# Antibody variants against a muconolactone isomerase domain-containing protein

The target is a muconolactone isomerase domain-containing protein from Rhodobacterales.

Target sequence (residues named without a prefix): MQMLCQIDTPDYASWKTAFDDDYEERMQAGLSQLQIWRDADHGSTVLVLFEVNDRKRAEAWIAKEQGFGGAMTCTFLETV

Starting antibody Fv (heavy chain H: and light chain L:, each numbered sequentially): VH: QVQLVQSGAELKKPGSSVKVSCKASGYNFTDYIMNWVKQAPGQGLEWIGRIVPVKDKTHYNQDFKDKATLTVDKSTNTAYMELSSLRSEDTAVYYCARNLYRILGDWGQGTLVTVSS VL: DIQMTQSPSTLSASVGDRVTITCKASENIYKAVSWYQQKPGKAPKLLIYGASNLQTGVPSRFSGSGSGTDFTLTISSLQPDDFATYYCGQSFSRPWTFGQGTKVEVK

Predicted structure:
């Protein structure tokens, strides 16, 4: 199961530092980063794709990750 | 229910060391990060550092880098903090606290370490 | 390091009062702030996380607000159980840091 998160941040550098510092917390949530992108036309938008190893812990991480310098929305995905 | 039970109070002489334990129960110990926090008498809270049990990875507040050593014993679900070269300013209550992500949601009862000459 | 400055340091209040405690961060921490309650001889207890989210089991008279650098903890109607010391803490950047505390005491 994968999860795609969109983060809208006005300050990519500050966001990226906070995001990188969150690595061990994401491991705690059973999340492994597969890819990260910046929107090529809108530099304030970041997309991150995760492998989800525990959906309940991922949901808890989403609920508690309220302070990384951007609005974050996540969509859980199944392969079709 | 989550419980963090710390070892008892310690009375130490300057220059010695102490090892404080924090035994965890009610959750999967290796799935959560353990933090340590200092509170000197009548003072506020100071973050010492944290340990990631599954990898034995640590991160220290620079102020404690040469003072504190964090370890875990995964077979007993116990986190340890060792304080070296004790001085009077190391007199404090020390807490273990479990991360719920970036949040310190569960705390041990505290361990008083007193350093007196 | 990010400094967290609380005010006031001490607050005298009566049961039923509306209590407001403020916390200022030395730089933008967005909403990466938590509020803790501590009673003498006890460990801190989490009240609020992410600036405004109420921890499970915490009474609804507690609320938090703010973003950026300025944050507020409010107790809408102070109860006898609420006389304690309150700390804000930031988890945006390591080392994680706390305000110096606000003691709420009986008037």
């Amino acid at each position: 199961m994968q999860m795609l998160c969109q983060i809208d941040t006005p300050d990519y550098a500050s966001w990226k530092t906070a995001f990188d510092d969150d690595y061990e917390e994401r491991m705690q949530a059973g999340l492994s980063q597969l890819q990260i992108w910046r929107d090529a036309d809108h530099g304030s938008t970041v997309l991150v794709l995760f492998e989800v190893n525990d959906r309940k812990r991922a949901e808890a991480w989403i609920a508690k990750e309220q302070g990384f310098g951007g609005a974050m929305t996540c969509t859980f995905l199944e392969t079709v | 229910q989550v419980q963090l039970v710390q070892s008892g109070a310690e009375l130490k002489k300057p220059g010695s060391s102490v090892k404080v334990s924090c035994k965890a129960s009610g959750y999967n110990f290796t799935d959560y990060i353990m933090n340590w926090v200092k509170q000197a008498p009548g003072q506020g809270l100071e973050w010492i550092g944290r340990i990631v049990p599954v990898k034995d990875k640590t991160h220290y507040n620079q102020d404690f880098k040469d003072k504190a050593t964090l370890t875990v014993d995964k077979s007993t679900n116990t986190a340890y903090m060792e304080l070296s070269s004790l001085r009077s300013e190391d007199t404090a209550v020390y807490y273990c606290a479990r991360n719920l992500y970036r949040i310190l949601g569960d705390w041990g009862q505290g361990t008083l370490v007193t350093v007196s000459s | 390091d990010i400094q967290m400055t609380q005010s006031p340091s001490t607050l005298s209040a009566s049961v039923g009062d509306r209590v407001t405690i403020t916390c200022k961060a030395s730089e933008n921490i967005y909403k990466a702030v938590s509020w803790y309650q501590q009673k003498p001889g006890k460990a801190p207890k989490l009240l609020i996380y992410g600036a405004s989210n109420l921890q499970t089991g915490v009474p609804s008279r507690f609320s938090g607000s703010g973003s950026g650098t300025d944050f507020t903890l409010t107790i809408s109607s102070l109860q006898p159980d609420d006389f304690a010391t309150y700390y804000c803490g930031q988890s945006f950047s390591r080392p994680w840091t706390f305000g110096q505390g606000t003691k709420v005491e009986v008037k």

All structures and binding outcomes here are computer predictions, not measurements.

## CDR-H3 and the CDR1 loops

Is the variant with H:I103Y and L:I29N predicted to outperform the starting design at binding? No, it underperforms. H:I103 in CDR-H3 rests against target K64, while L:I29 in CDR-L1 has no steady contact. The variant cannot be placed reliably on the target. Tyrosine may be too bulky, or asparagine may unsettle the light-chain loop.

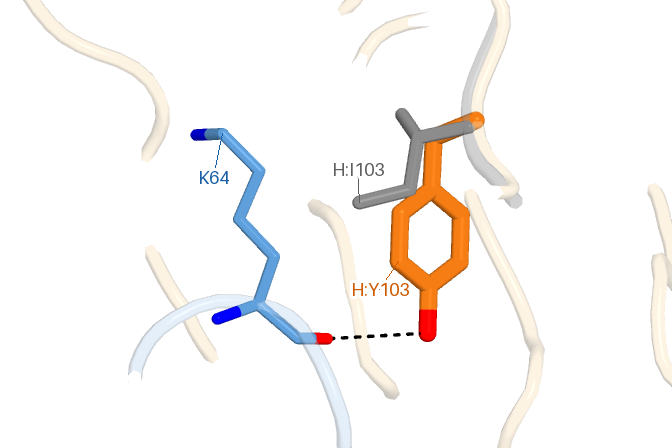
H:I103Y beside target K64, with the old side chain in gray, the new one in orange and the target in blue. Here and below, any dashes link polar atoms that lie close in one sampled model; the text follows the consensus of the predictions, so the two can differ.

Does predicted binding survive H:N99R and L:K31A intact? No, it weakens greatly. H:N99 in CDR-H3 hydrogen-bonds to target E25 and, through its backbone, to Q28, whereas L:K31 only grazes G67. No convincing complex emerges afterward. Arginine may be too long to replace asparagine despite the nearby acids, though the two mutations' effects cannot be separated.

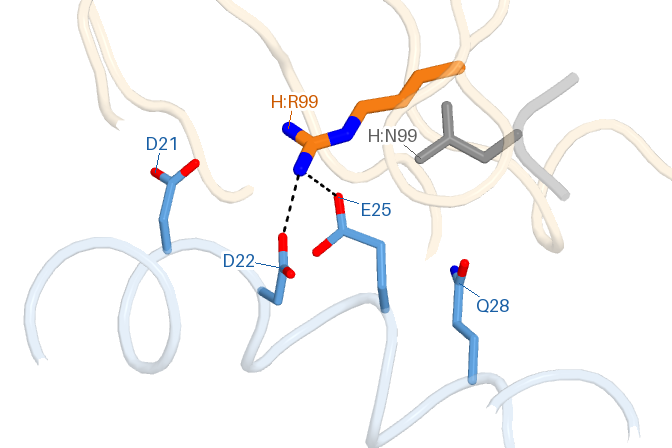
H:N99R with target D21, D22, E25 and Q28.

If H:Y101W went into the binder, would the modelled complex be more or less stable? Much less stable. This CDR-H3 tyrosine nestles against the target's helical residues A29, A60, W61 and K64 and hydrogen-bonds to the R57 backbone. With tryptophan, the binding arrangement becomes uncertain, probably because the larger ring fits poorly and lacks the hydroxyl.

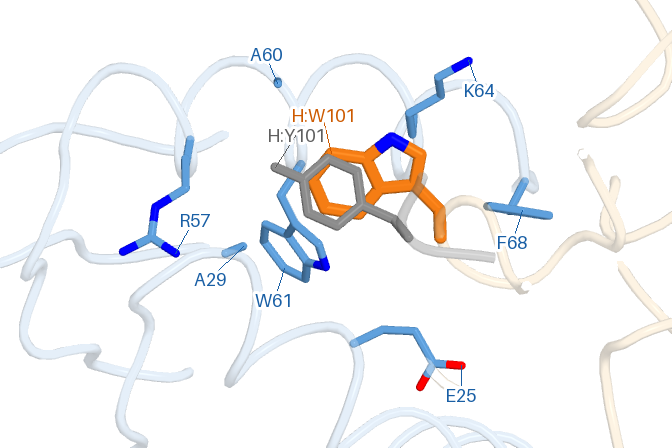
H:Y101W among target A29, R57, A60, W61 and K64.

Does the variant with H:D31T and L:Y30K outperform the running best in predicted binding? Yes, it does, and both mutations are carried forward. In CDR-H1, threonine stays against target R57 but gives up aspartate's salt bridge. In CDR-L1, tyrosine's contact with G69 gives way to a lysine that just brushes F68.

Elsewhere, H:N99 gains a hydrogen bond to Q28, while packing is lost between H:I33 and E25, L:F92 and A18, and L:R94 and D21. These shifts do not clearly explain the gain, and neither mutation can take sole credit.

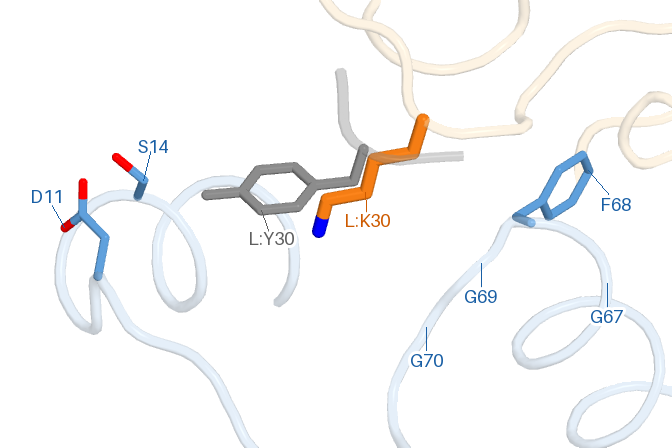
L:Y30K with target G67, F68, G69 and G70.

Is binding expected to survive H:T31K and H:L100I intact? No, it falls sharply. H:T31 lies against target R57, and H:L100 in CDR-H3 lightly touches Q28 and K64. The variant finds no dependable position. Lysine may repel R57, or isoleucine's branch near the backbone may distort CDR-H3.

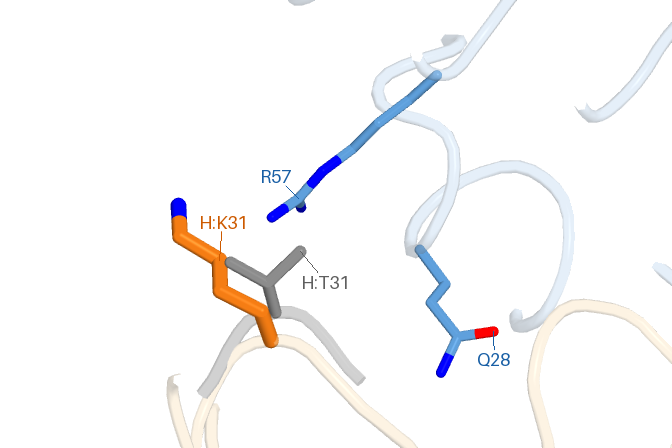
H:T31K near target Q28 and R57.

With H:I103D and L:R94K in the binder, would the computed complex be more or less stable? Far less stable. H:I103 covers target K64 and F68, and L:R94 in CDR-L3 hydrogen-bonds to the D21 backbone. The new contacts cannot be trusted, but burying aspartate beside a phenyl ring could cost more than any attraction to K64 repays.

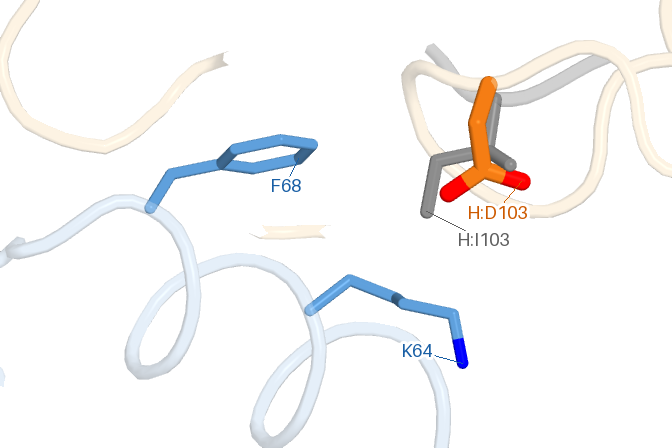
H:I103D with target K64 and F68, the variant superimposed on the earlier design's pose.

Is the H:N99H variant predicted to bind better than the running best? No, it underperforms by a wide margin. Asparagine now hydrogen-bonds to both E25 and Q28 on the target, and histidine leaves no well-defined complex. Polarity alone seems insufficient here, as the bulkier ring probably cannot reproduce the amide's geometry.

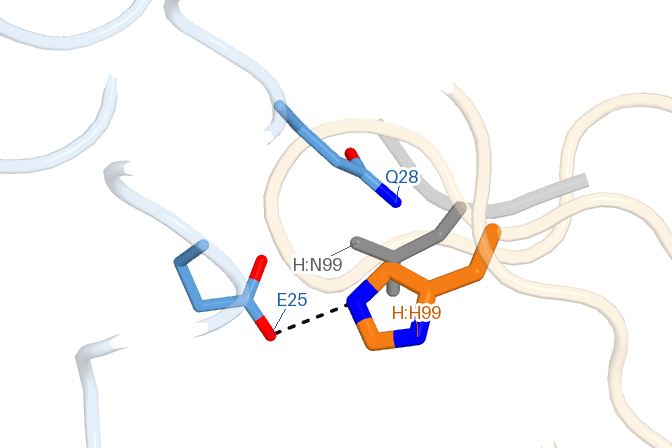
H:N99H beside target E25 and Q28.

## The CDR2 loops and their neighbours

Does modelled binding come through H:N99Y and L:G50L intact? No, it weakens severely. Tyrosine replaces the asparagine bonded to target E25 and Q28, and leucine replaces a CDR-L2 glycine that skims G67 and F68. The antibody no longer settles into a clear position, and crowding at either site could be the cause.

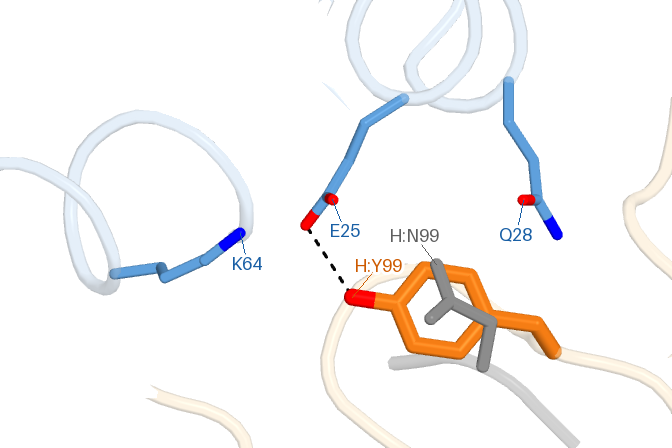
H:N99Y with target E25, Q28 and K64.

Would H:R50V make the predicted complex more or less stable? About equally stable, so the running best keeps its arginine. This CDR-H2 residue forms salt bridges with target E24 and E25, whereas valine makes no lasting contact, and H:H59 also leaves E24. New contacts may compensate: H:I33 meets Q28, H:K57 meets Y23, and H:Y101 hydrogen-bonds to the Q28 backbone.

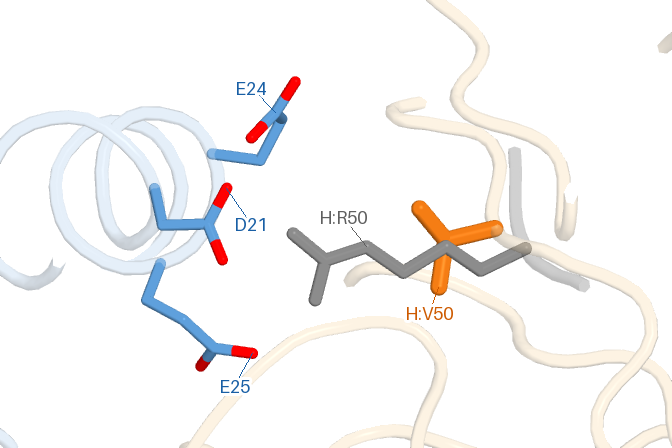
H:R50V near target D21, E24 and E25.

Does the variant with H:T31Y and L:G50Y beat the running best in computed binding? No, it does far worse. Large rings replace the threonine against target R57 and the glycine near G67 and F68, and no reliable bound structure results. One or both sites probably lack the room.

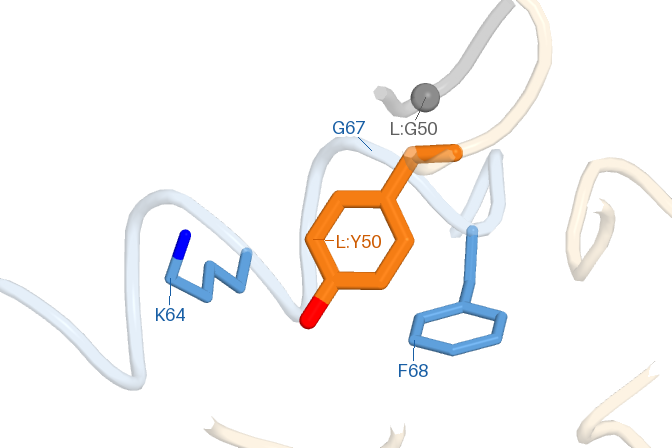
L:G50Y with target K64, G67 and F68.

Does predicted binding survive H:Y101F and L:G50E intact? No, it drops steeply. H:Y101 sits among target Q28, A29, A60, W61 and K64, and phenylalanine keeps its ring but not its hydroxyl. Glutamate adds bulk and charge where glycine approaches G67 and F68. The variant's placement is uncertain, and the loss cannot be pinned on the hydroxyl alone.

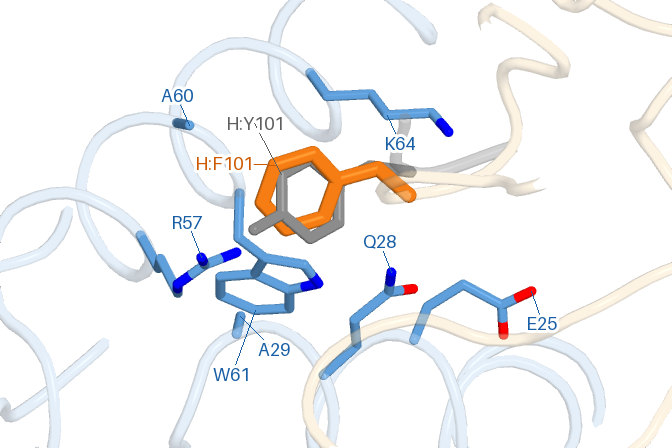
H:Y101F among target Q28, A29, R57, A60, W61 and K64.

## The CDR3 loops around target W61, K64 and F68

If L:S91A went into the binder, would the modelled complex be more or less stable? More stable, and the mutation joins the running best. At this CDR-L3 position, serine and alanine both make only glancing contact with target F68, so the contacts do not explain the gain. A nonpolar methyl group may suit the ring's surroundings better than a hydroxyl.

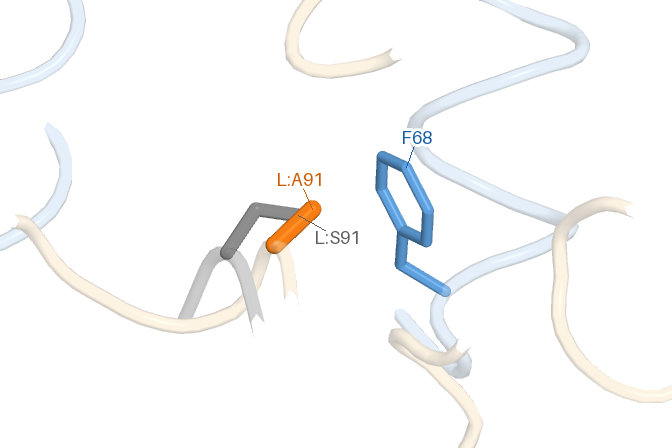
L:S91A beside target F68.

Is the variant with H:K55I and H:Y101M expected to outperform the running best at binding? No, it falls far short. H:K55 in CDR-H2 hydrogen-bonds to target Y23 and leans on M27, while H:Y101 fills the site around A29, A60 and W61. No trustworthy complex forms after the change. Flexible methionine may be a poor substitute for a flat ring.

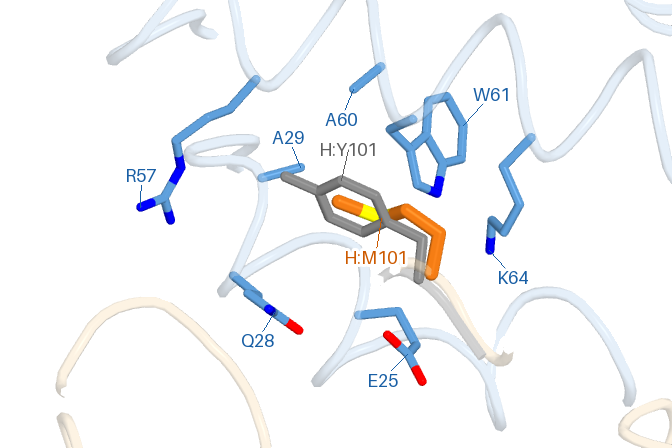
H:Y101M with target Q28, A29, A60, W61 and K64.

Does computed binding stay intact with H:T31S and H:Y101H? No, it weakens. Where threonine rests on target R57, serine only brushes it and Q28. Histidine keeps tyrosine's contacts with W61 and K64, hydrogen-bonds to E25 and E65, and presses against E25 and F68, but it loses Q28, A29 and A60. The added bonds apparently fail to repay the packing lost across the two sites.

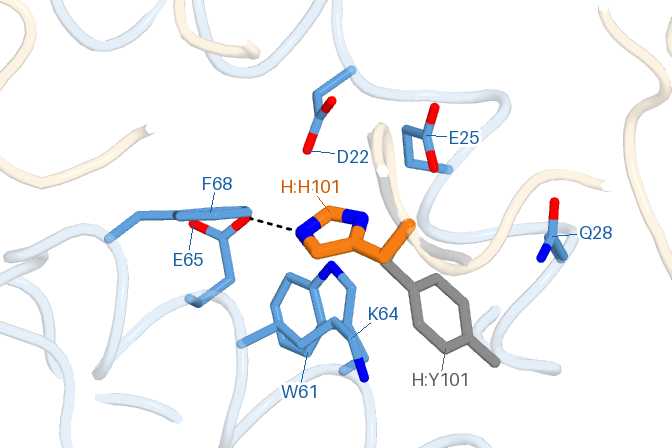
H:Y101H with target E25, W61, K64, E65 and F68.

Would H:K55I with H:I103L make the predicted complex more or less stable? More stable, and both mutations are kept. H:I55 retains lysine's contact with target M27 but loses the bond to Y23. H:L103 covers K64 and F68, as isoleucine does. Nearby, H:L100 now settles against K64, and H:Y101 regains its hydrogen bond to the R57 backbone.

CDR-H3 may be better seated, though either mutation could be responsible. The result also suggests that H:Y101M drives the loss when it is paired with H:K55I.

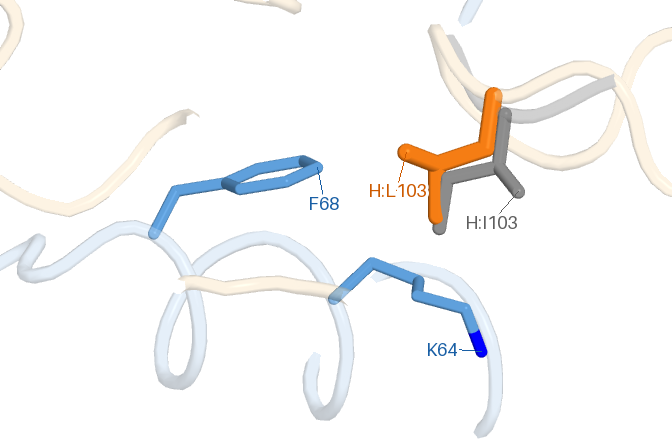
H:I103L beside target K64 and F68.

## The whole interface

Which design is best overall? The one carrying H:D31T, H:K55I, H:I103L, L:Y30K and L:S91A, which is predicted to bind far better than the start.

Its sequence: VH: QVQLVQSGAELKKPGSSVKVSCKASGYNFTTYIMNWVKQAPGQGLEWIGRIVPVIDKTHYNQDFKDKATLTVDKSTNTAYMELSSLRSEDTAVYYCARNLYRLLGDWGQGTLVTVSS VL: DIQMTQSPSTLSASVGDRVTITCKASENIKKAVSWYQQKPGKAPKLLIYGASNLQTGVPSRFSGSGSGTDFTLTISSLQPDDFATYYCGQAFSRPWTFGQGTKVEVK

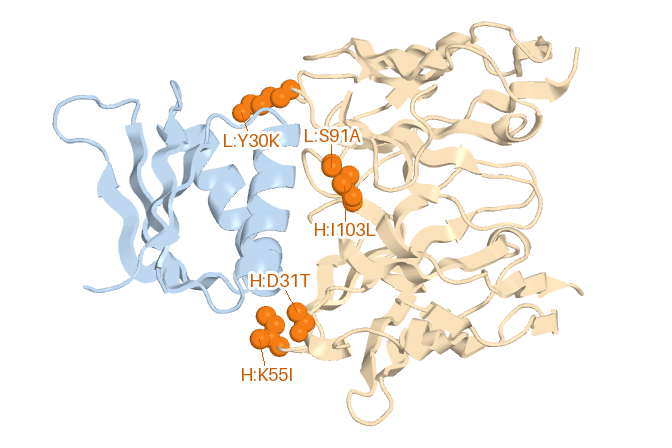
The final complex, with the target in pale blue, the binder in pale orange and the side chains that differ from the start as orange spheres.

What does this target want from a binder? The predictions favor a closely fitted CDR-H3 against the target's helices. That means a compact asparagine at H:99 for E25 and Q28, tyrosine at H:101 among A29, A60, W61 and K64, and an aliphatic side chain such as leucine at H:103 over K64 and F68. H:R102, which is never varied, adds salt bridges to D22 and E65.

Around that core, they favor threonine at H:31 against R57, alanine at L:91 beside F68, and a side chain at H:55 that can lie on M27. Not every salt bridge is needed, since those at H:31 and H:50 appear dispensable.

The predictions disfavor enlarging H:N99 or replacing H:Y101. On the weaker evidence of paired mutations, they also disfavor bulk at L:50, lysine or tyrosine at H:31, and aspartate or tyrosine at H:103.